# Shaping a nanobody for GDP-mannose pyrophosphatase

How does a protein grip a surface crowded with carboxylates? Charged groups are comfortable in water, and covering them costs energy unless the partner offers something in return. Our site, on bacterial GDP-mannose pyrophosphatase, poses this problem with a set of acidic loops beside a helix that mixes charged and nonpolar side chains.

Target sequence: MSRPEDDSLIPWTLQKRRVVAQTRIFALEEQQWTCPTDGARSGTFAVIDSPDWVNVFAITPDDELVLIEQFRFGIGAMSIEIPGGIVDDGEDPATTAARELLEETGFAGSEPISLGSISANAAILNNRVHTYVITDAQRTSAQALDEHEQIRVMCVPLSRAREMIASGQIHHSIVVAAFTLLDQWRAGIK

Starting nanobody, of 122 residues: QVQLVESGGGVVQAGGSLRLSCAASGSIANAKMMAWYRQAPGNVRRLVAAIVVKKDLINYEDSVRGRFTISRDNAENTVSLQMNSLKPEDTAIYYCNVGQGSGSGSRGYTSWGQGTQVTVSS

Computed backbone of the complex, before any changes:
């Protein structure tokens, strides 16, 4: 069936899903979808079923940003990022933001302020990334890292962090995208 | 959703002590994080003390370390803050905050109490 006289797309309907592989942190699925207005048109699509993620801008009283550096197995290299992690099953993302900041860096500050969320990768992932700001951040404890985590903590002025994005030192796409939310919030738009 | 009720606030002379208690209307055994925040007039709500349950991490704001002790009692579903050697700058509304995990397949949530006033007179 064609759409009469408009360019609007009609959402497809999920019919079936099958887990192809399960890891500790996500499942790879094959999902069967059909167009509700053209029942002859269907397809099978790969989707990664993942828990939501959080990242957090921890900003010190001196207007510095708390950054972390860690080895990322996905790219086989070190990555400079803002703190974050997986939202544990049944956890609220605001709790995740404060908890991951404490665990990864030992920093704490204001109550978390939501900057909103974005799709992690709309083509293949079904999860959201929730971004928070914690102001007046100060290091008040040692890191409490998991057995296989090694995380270096650094604080840089916000202007320096933006230079690091421009130069490609900060290249994790979700971190780069999150800076747009931070900029909107600091400008009074959010 | 679990409701939190703070008690134990009040007026106290500098150097004195207070014990804040936070009673939960249901189980907090699955909590991921338990915290006390405080808010002085004109300021944001700031973390004072926290327990990150899985890591047994206890964190204190520098200004209260050595004077305040956060604790929990899962059997009584309470979170407490023992506050010793109180100073006028500790004057604030104190809020209990509990980040719950799902115990019944429901999505987790963060609960806040309504706050209890602590006033330290010089």
């Amino acid at each position: 069936m064609s759409r009469p006289e408009d360019d609007s797309l009609i959402p497809w309907t999920l019919q079936k899903r099958r887990v192809v592989a399960q890891t500790r942190i996500f499942a790879l699925e094959e999902q069967q979808w059909t167009c509700p207005t053209d029942g002859a048109r269907s397809g099978t699509f790969a989707v990664i079923d993942s828990p939501d993620w959080v990242n957090v801008f921890a900003i010190t009283p001196d207007d510095e940003l708390v950054l972390i550096e860690q080895f990322r197995f996905g790219i086989g290299a070190m990555s400079i990022e803002i703190p974050g992690g997986i939202v544990d099953d049944g956890e609220d993302p605001a709790t995740t933001a404060a908890r991951e900041l404490l665990e990864e860096t030992g920093f704490a500050g204001s109550e978390p302020i939501s900057l909103g969320s974005i799709s992690a990768n709309a083509a293949i992932l079904n999860n959201r990334v929730h971004t928070y700001v914690i102001t007046d951040a100060q290091r008040t404890s040692a890191q409490a890292l998991d057995e296989h985590e090694q995380i270096r903590v650094m604080c840089v002025p916000l202007s320096r962090a933006r230079e690091m994005i421009a130069s490609g030192q900060i290249h994790h796409s979700i971190v780069v995208a999150a800076f747009t939310l931070l900029d909107q919030w600091r400008a009074g738009i959010k | 959703q679990v409701q939190l009720v703070e008690s134990g606030g009040g007026v106290v002379q500098a150097g004195g002590s207070l014990r804040l208690s936070c009673a939960a209307s249901g189980s907090i055994a699955n909590a991921k994080m338990m915290a006390w925040y405080r808010q002085a007039p004109g300021n944001v709500r700031r973390l004072v003390a926290a327990i990150v349950v899985k890591k047994d991490l206890i964190n204190y704001e520098d200004s209260v370390r050595g004077r305040f002790t956060i604790s929990r009692d899962n059997a009584e579903n309470t979170v407490s803050l023992q506050m010793n050697s109180l100073k006028p700058e500790d004057t604030a509304i104190y809020y209990c905050n509990v980040g719950q995990g799902s115990g019944s397949g429901s999505r987790g949530y963060t609960s806040w109490g309504q706050g209890t006033q602590v006033t330290v007179s010089s």

Numbering runs sequentially along each chain and follows no antibody scheme. Every structure and binding effect here is a model prediction, and none should be taken as an experimental finding. Each step makes one substitution in the working design, the best so far, and is judged against it.

## The three CDR loops

Q: What is Ser102Tyr, in the binder's CDR3, likely to do to binding?

A: Likely diminish it, the prediction says. The serine makes a backbone-to-backbone hydrogen bond with target Gly90, whereas the tyrosine holds no lasting contact. Both residues have the same backbone groups, so the bulky ring presumably disturbs how the loop sits. Ser102 stays.

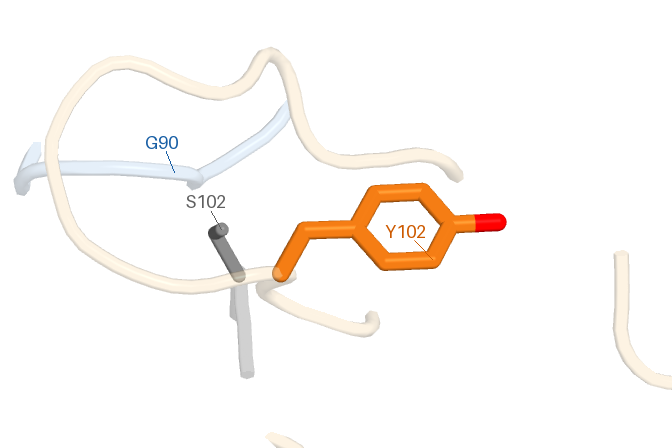
Ser102Tyr near target Gly90, with the old side chain in gray, the new one in orange and the target in blue. Each close-up shows one of several predicted models, with close polar atoms joined by dashes; a bond that most other predictions lack is treated as absent in the text.

Q: Is the Asn59Val variant, changed in CDR2, better, worse or the same for binding?

A: Better, by prediction. The asparagine rests against target Leu102 and hydrogen-bonds to target Thr140 and Ser141. Valine gives up those bonds and packs against Leu102 and Ser141. A nonpolar neighbor may suit the leucine more, and hydrogen bonds that merely replace bonds to water can be worth little. Val59 enters the working design.

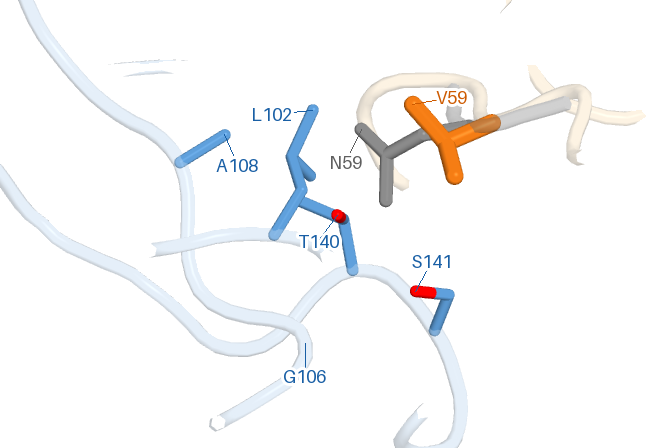
Asn59Val with target Leu102, Thr140 and Ser141.

Q: Is Lys32Thr, in CDR1, likely to harm binding?

A: No, it is expected to be neutral. The lysine lies against target Glu91. Threonine keeps that contact and adds a hydrogen bond to it, while binder Lys54 gains a salt bridge with target Asp88. These additions bring no clear predicted benefit, so Lys32 remains.

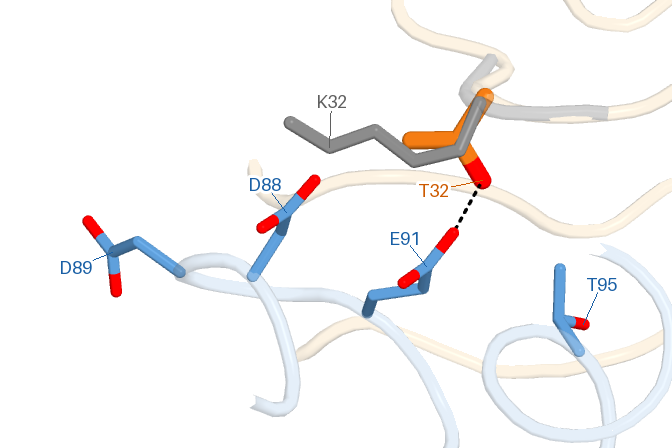
Lys32Thr among target Asp88, Asp89, Glu91 and Thr95.

Q: What should we expect of Arg107Tyr, in CDR3?

A: It is predicted to weaken binding. The arginine packs against target Asp52 and forms a salt bridge with it. Tyrosine has no positive charge to offer the carboxylate and settles on no other partner, which plausibly explains the loss. We keep Arg107.

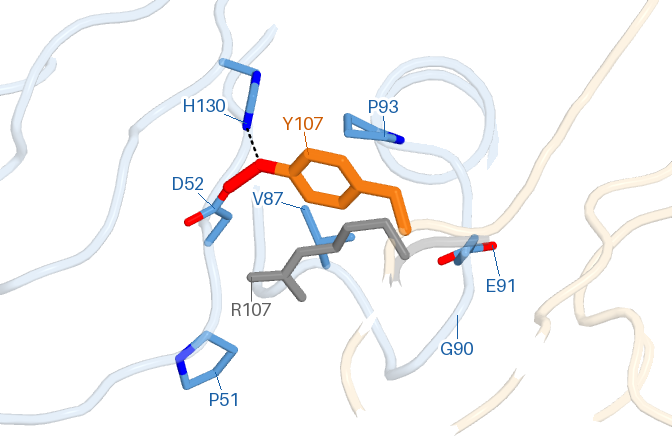
Arg107Tyr with nearby target residues, including Asp52, Pro93 and His130.

## CDR2 and the target helix

Q: How does Val59Glu compare with the working design?

A: It is predicted to bind far worse. Valine touches target Leu102 and Ser141, and glutamate retains only the serine. A carboxylate is a poor companion for leucine and adds negative charge near an acidic surface. Nonpolar valine leads, neutral asparagine follows and charged glutamate trails, suggesting that this spot favors a hydrophobic group. Val59 stays.

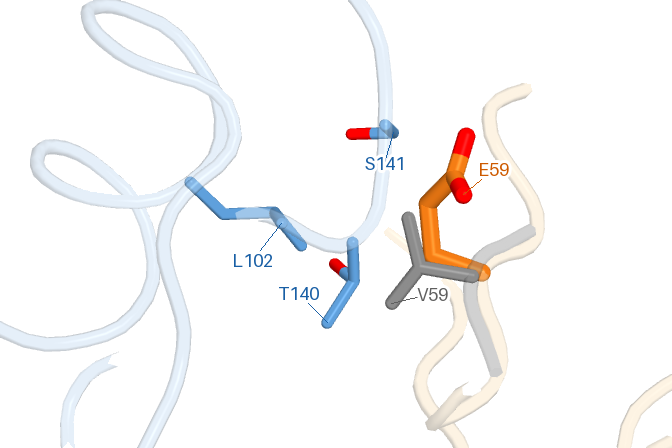
Val59Glu beside target Leu102, Thr140 and Ser141.

Q: Would Val52Phe, in CDR2, be harmful?

A: No, it is predicted to be beneficial. The valine contacts target Arg99 and Glu103, while phenylalanine lies across Ala98, Arg99 and Leu102. The ring seems well matched to the nonpolar surface formed by alanine, leucine and the arginine's hydrocarbon stem.

Its neighbors adjust too. Binder Lys32 reaches target Gly90, and binder Lys54 pairs with target Asp88 and leans on Arg99. Binder Met33 leaves target Ala98 and Arg99, and binder Leu47 leaves target Ala108. Phe52 is carried forward.

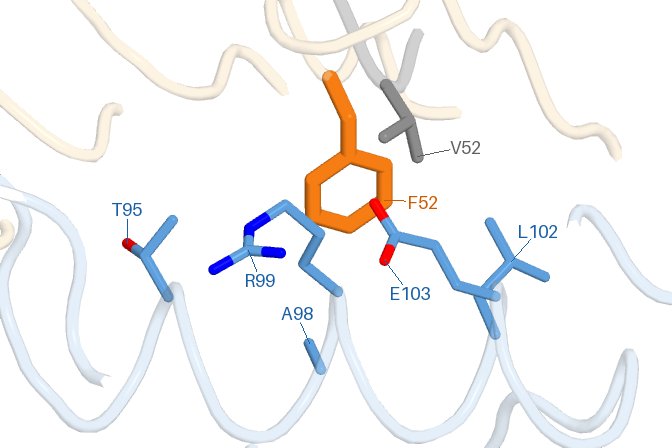
Val52Phe with target Thr95, Ala98, Arg99, Leu102 and Glu103.

Q: What is Lys54Arg, further along CDR2, likely to do?

A: Likely next to nothing, as modelled. The lysine forms a salt bridge with target Asp88 while lying against the like-charged target Arg99. Arginine does the same and also bridges to target Glu103 and Asp146. Binder Lys55 already pairs with those acids, which may be why the extra links add so little. Lys54 is retained.

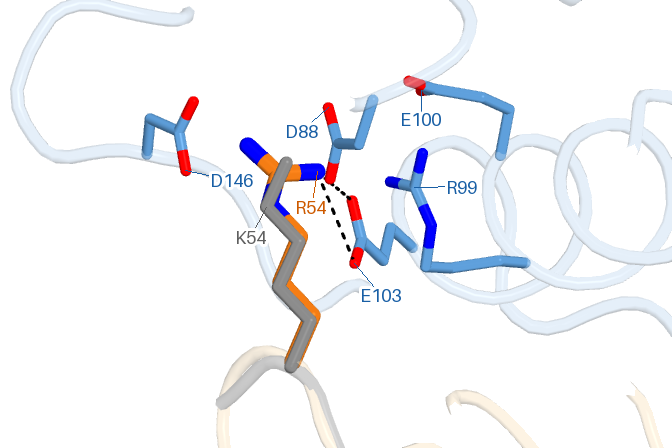
Lys54Arg among target Asp88, Arg99, Glu100, Glu103 and Asp146.

Q: Is the binder better, worse or the same with Phe52Asp?

A: Far worse, in the prediction. The ring's packing on target Ala98, Arg99 and Leu102 disappears, and the aspartate finds no stable partner. The nanobody shifts on the target: binder Lys32 loses target Gly90, binder Met33 loses target Thr95, and binder Lys55 loses its salt bridge to target Glu103.

You might expect an acid to pair with target Arg99, but the order of phenylalanine, valine and then aspartate suggests that covering nonpolar surface matters more. We keep Phe52.

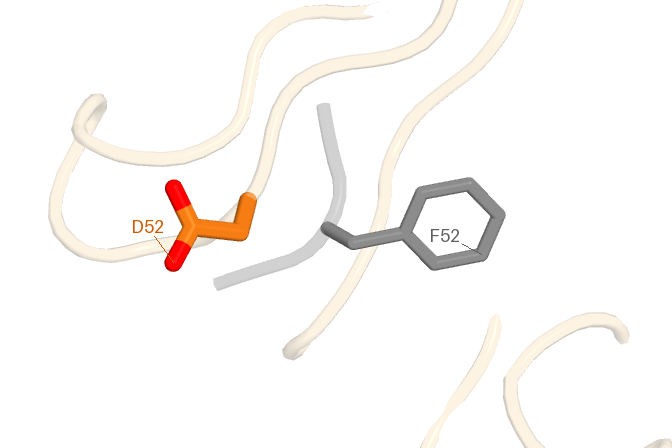
Phe52Asp with the old binder laid onto the new pose and no target residue close enough to draw.

## CDR3, CDR1 and the acidic loop

Q: Is Gly99Thr, in CDR3, likely to hurt binding?

A: Yes, and the predicted harm is large. The glycine only grazes target Asp92 and Thr95, whereas threonine packs against both and hydrogen-bonds to Thr95. However, binder Ser102 and Gly105 lose their backbone hydrogen bonds to target Gly90 and Asp89, respectively, and binder Lys32 parts from target Glu91. The added side chain appears to win local contacts by displacing the loop. Gly99 stays.

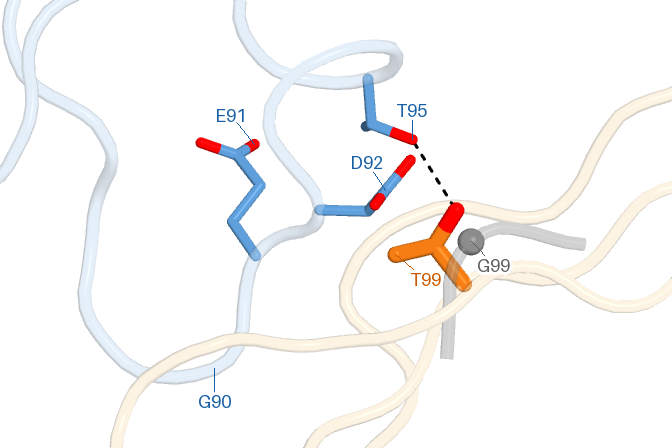
Gly99Thr with target Gly90, Glu91, Asp92 and Thr95.

Q: What will Met34Ile, in CDR1, probably do to binding?

A: It is expected to enhance it. Neither residue makes sustained contact with the target, so the contacts do not explain the gain. This position usually faces a nanobody's core, where a branched side chain might steady the loop, but that is conjecture. Ile34 joins the working design.

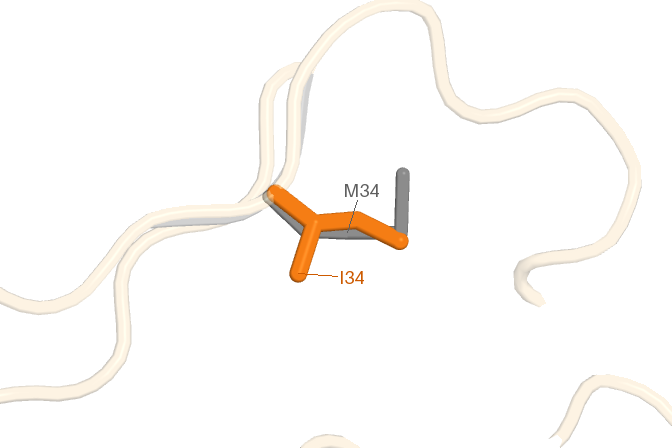
Met34Ile, with no target residue near enough to be shown.

Q: Is Ser106Asn, in CDR3, better, worse or the same?

A: About the same in predicted binding. Serine and asparagine both hydrogen-bond to target Gly90, backbone to backbone. Exchanging one small polar side chain for another apparently leaves that geometry intact. Ser106 remains.

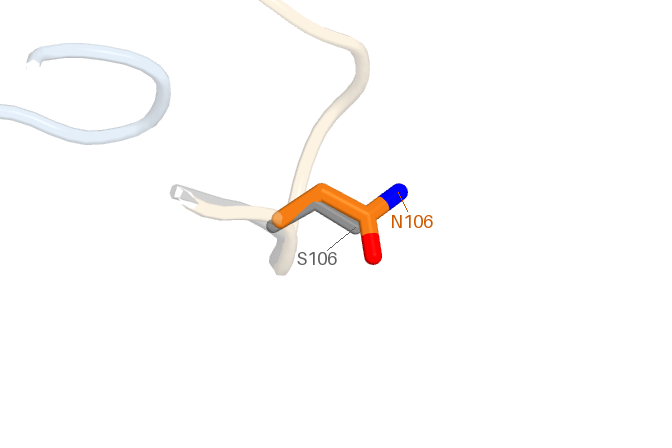
Ser106Asn, drawn without target residues because none is close enough.

Q: Is Tyr109Leu, in CDR3, likely to be harmful?

A: Yes, it is computed to be harmful. Tyrosine and leucine each just brush target Asp92, and elsewhere binder Leu57 gains contact with target Glu103. Neither observation accounts for the decline, though the ring may help support the binder's own loop. Tyr109 stays.

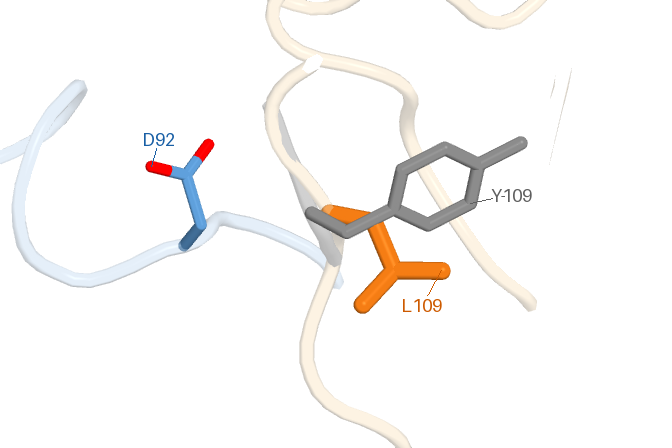
Tyr109Leu near target Asp92.

Q: What is the likely effect of Gly108Ser, next door in CDR3?

A: It is predicted to weaken binding greatly. The glycine's backbone hydrogen-bonds to that of target Gly90, while serine loses this bond and only skims target Asp92. Binder Ser104 and Gly105 also lose their hydrogen bonds to target Asp89, and binder Leu57 leaves target Ala144. Glycine can adopt backbone angles that strain other residues, and the loop may need that freedom here. We keep Gly108.

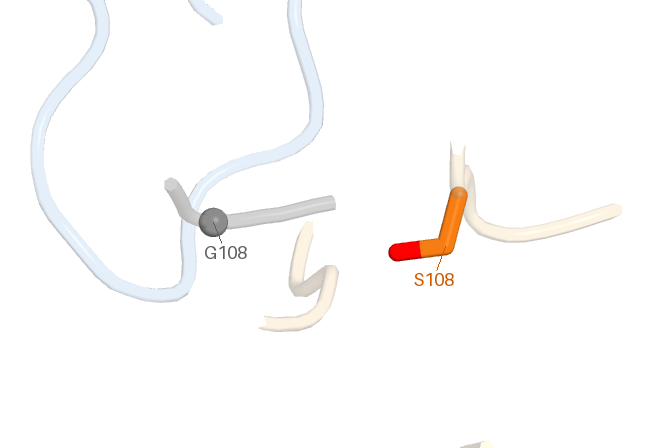
Gly108Ser with the old binder overlaid on the new pose and no target residue within drawing range.

## The flanks of CDR2 and CDR3

Q: Does Leu57His, in CDR2, make the binder better, worse or no different?

A: Worse, as modelled. Leucine packs against target Ala144, and histidine contacts target Leu102 instead. Binder Thr110 gains contact with target Asp92, but binder Lys54 no longer packs against target Asp88 or Arg99, although it also escapes the arginine's like charge. The more polar ring may fit this edge less well and unsettle CDR2. Leu57 remains.

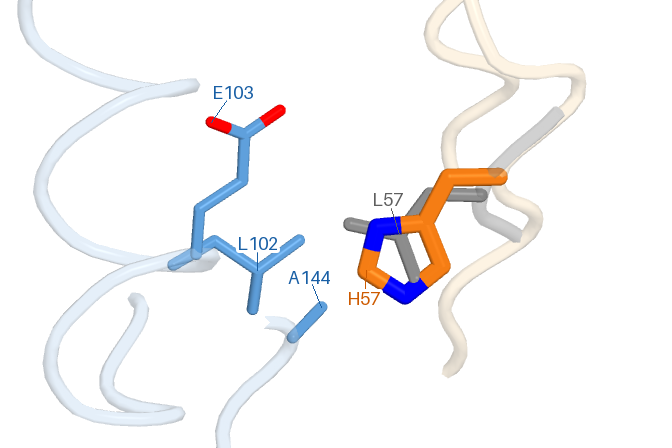
Leu57His with target Leu102, Glu103 and Ala144.

Q: Is Tyr109Lys, in CDR3, likely to harm binding?

A: Yes, that is the prediction. Like the tyrosine, lysine makes only glancing contact with target Asp92, and no salt bridge forms. Again the contacts offer no explanation. With both a nonpolar and a charged replacement faring worse, the tyrosine's shape may be what matters. It stays.

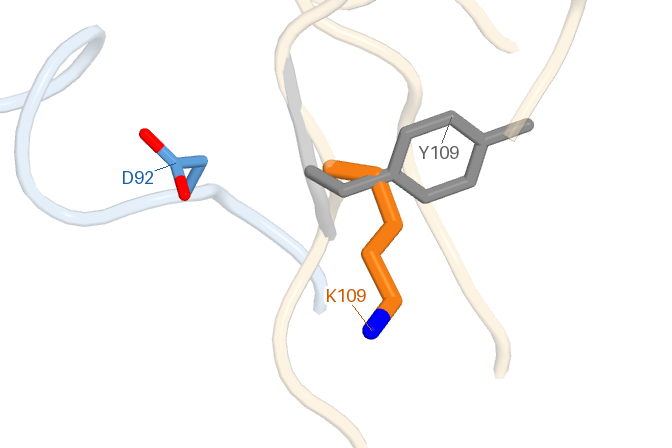
Tyr109Lys beside target Asp92.

## The whole interface

The best design overall carries Met34Ile, Val52Phe and Asn59Val. It is predicted to bind far better than the starting nanobody, and its interface is modelled with confidence.

Final sequence: QVQLVESGGGVVQAGGSLRLSCAASGSIANAKMIAWYRQAPGNVRRLVAAIFVKKDLIVYEDSVRGRFTISRDNAENTVSLQMNSLKPEDTAIYYCNVGQGSGSGSRGYTSWGQGTQVTVSS

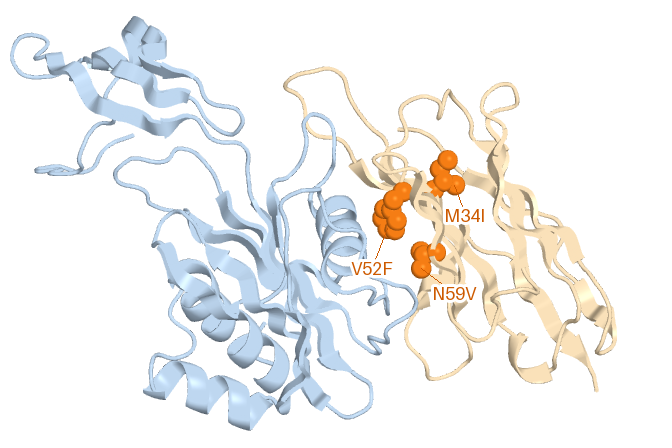
The final complex, with the target in pale blue, the binder in pale orange and the side chains that differ from the start as orange spheres.

So what does this target want? At its helix, the predictions favor nonpolar packing: an aromatic ring at binder position 52 over target Ala98, Arg99 and Leu102, and a compact hydrophobe at binder position 59. Nearby, they prefer leucine to histidine at binder position 57.

For the target's acids, they favor positive partners. Binder Arg107 pairs with Asp52, and either lysine or arginine at binder position 54 pairs with Asp88. Binder Lys55 also engages target Glu103 and Asp146, and the framework around binder Arg45 and Leu47 meets target Glu111 and Gly109, though no step varies these positions.

Against target Asp89 and Gly90, the predictions favor a CDR3 that can bring its backbone close, with glycine at binder positions 99 and 108, serine at 102 and a small polar residue at 106. They also prefer binder Ile34 and Tyr109, for reasons the contacts leave open. They argue against acids at binder positions 52 and 59, against added bulk at 99, 102 and 108, and against assuming that an extra hydrogen bond or salt bridge must help.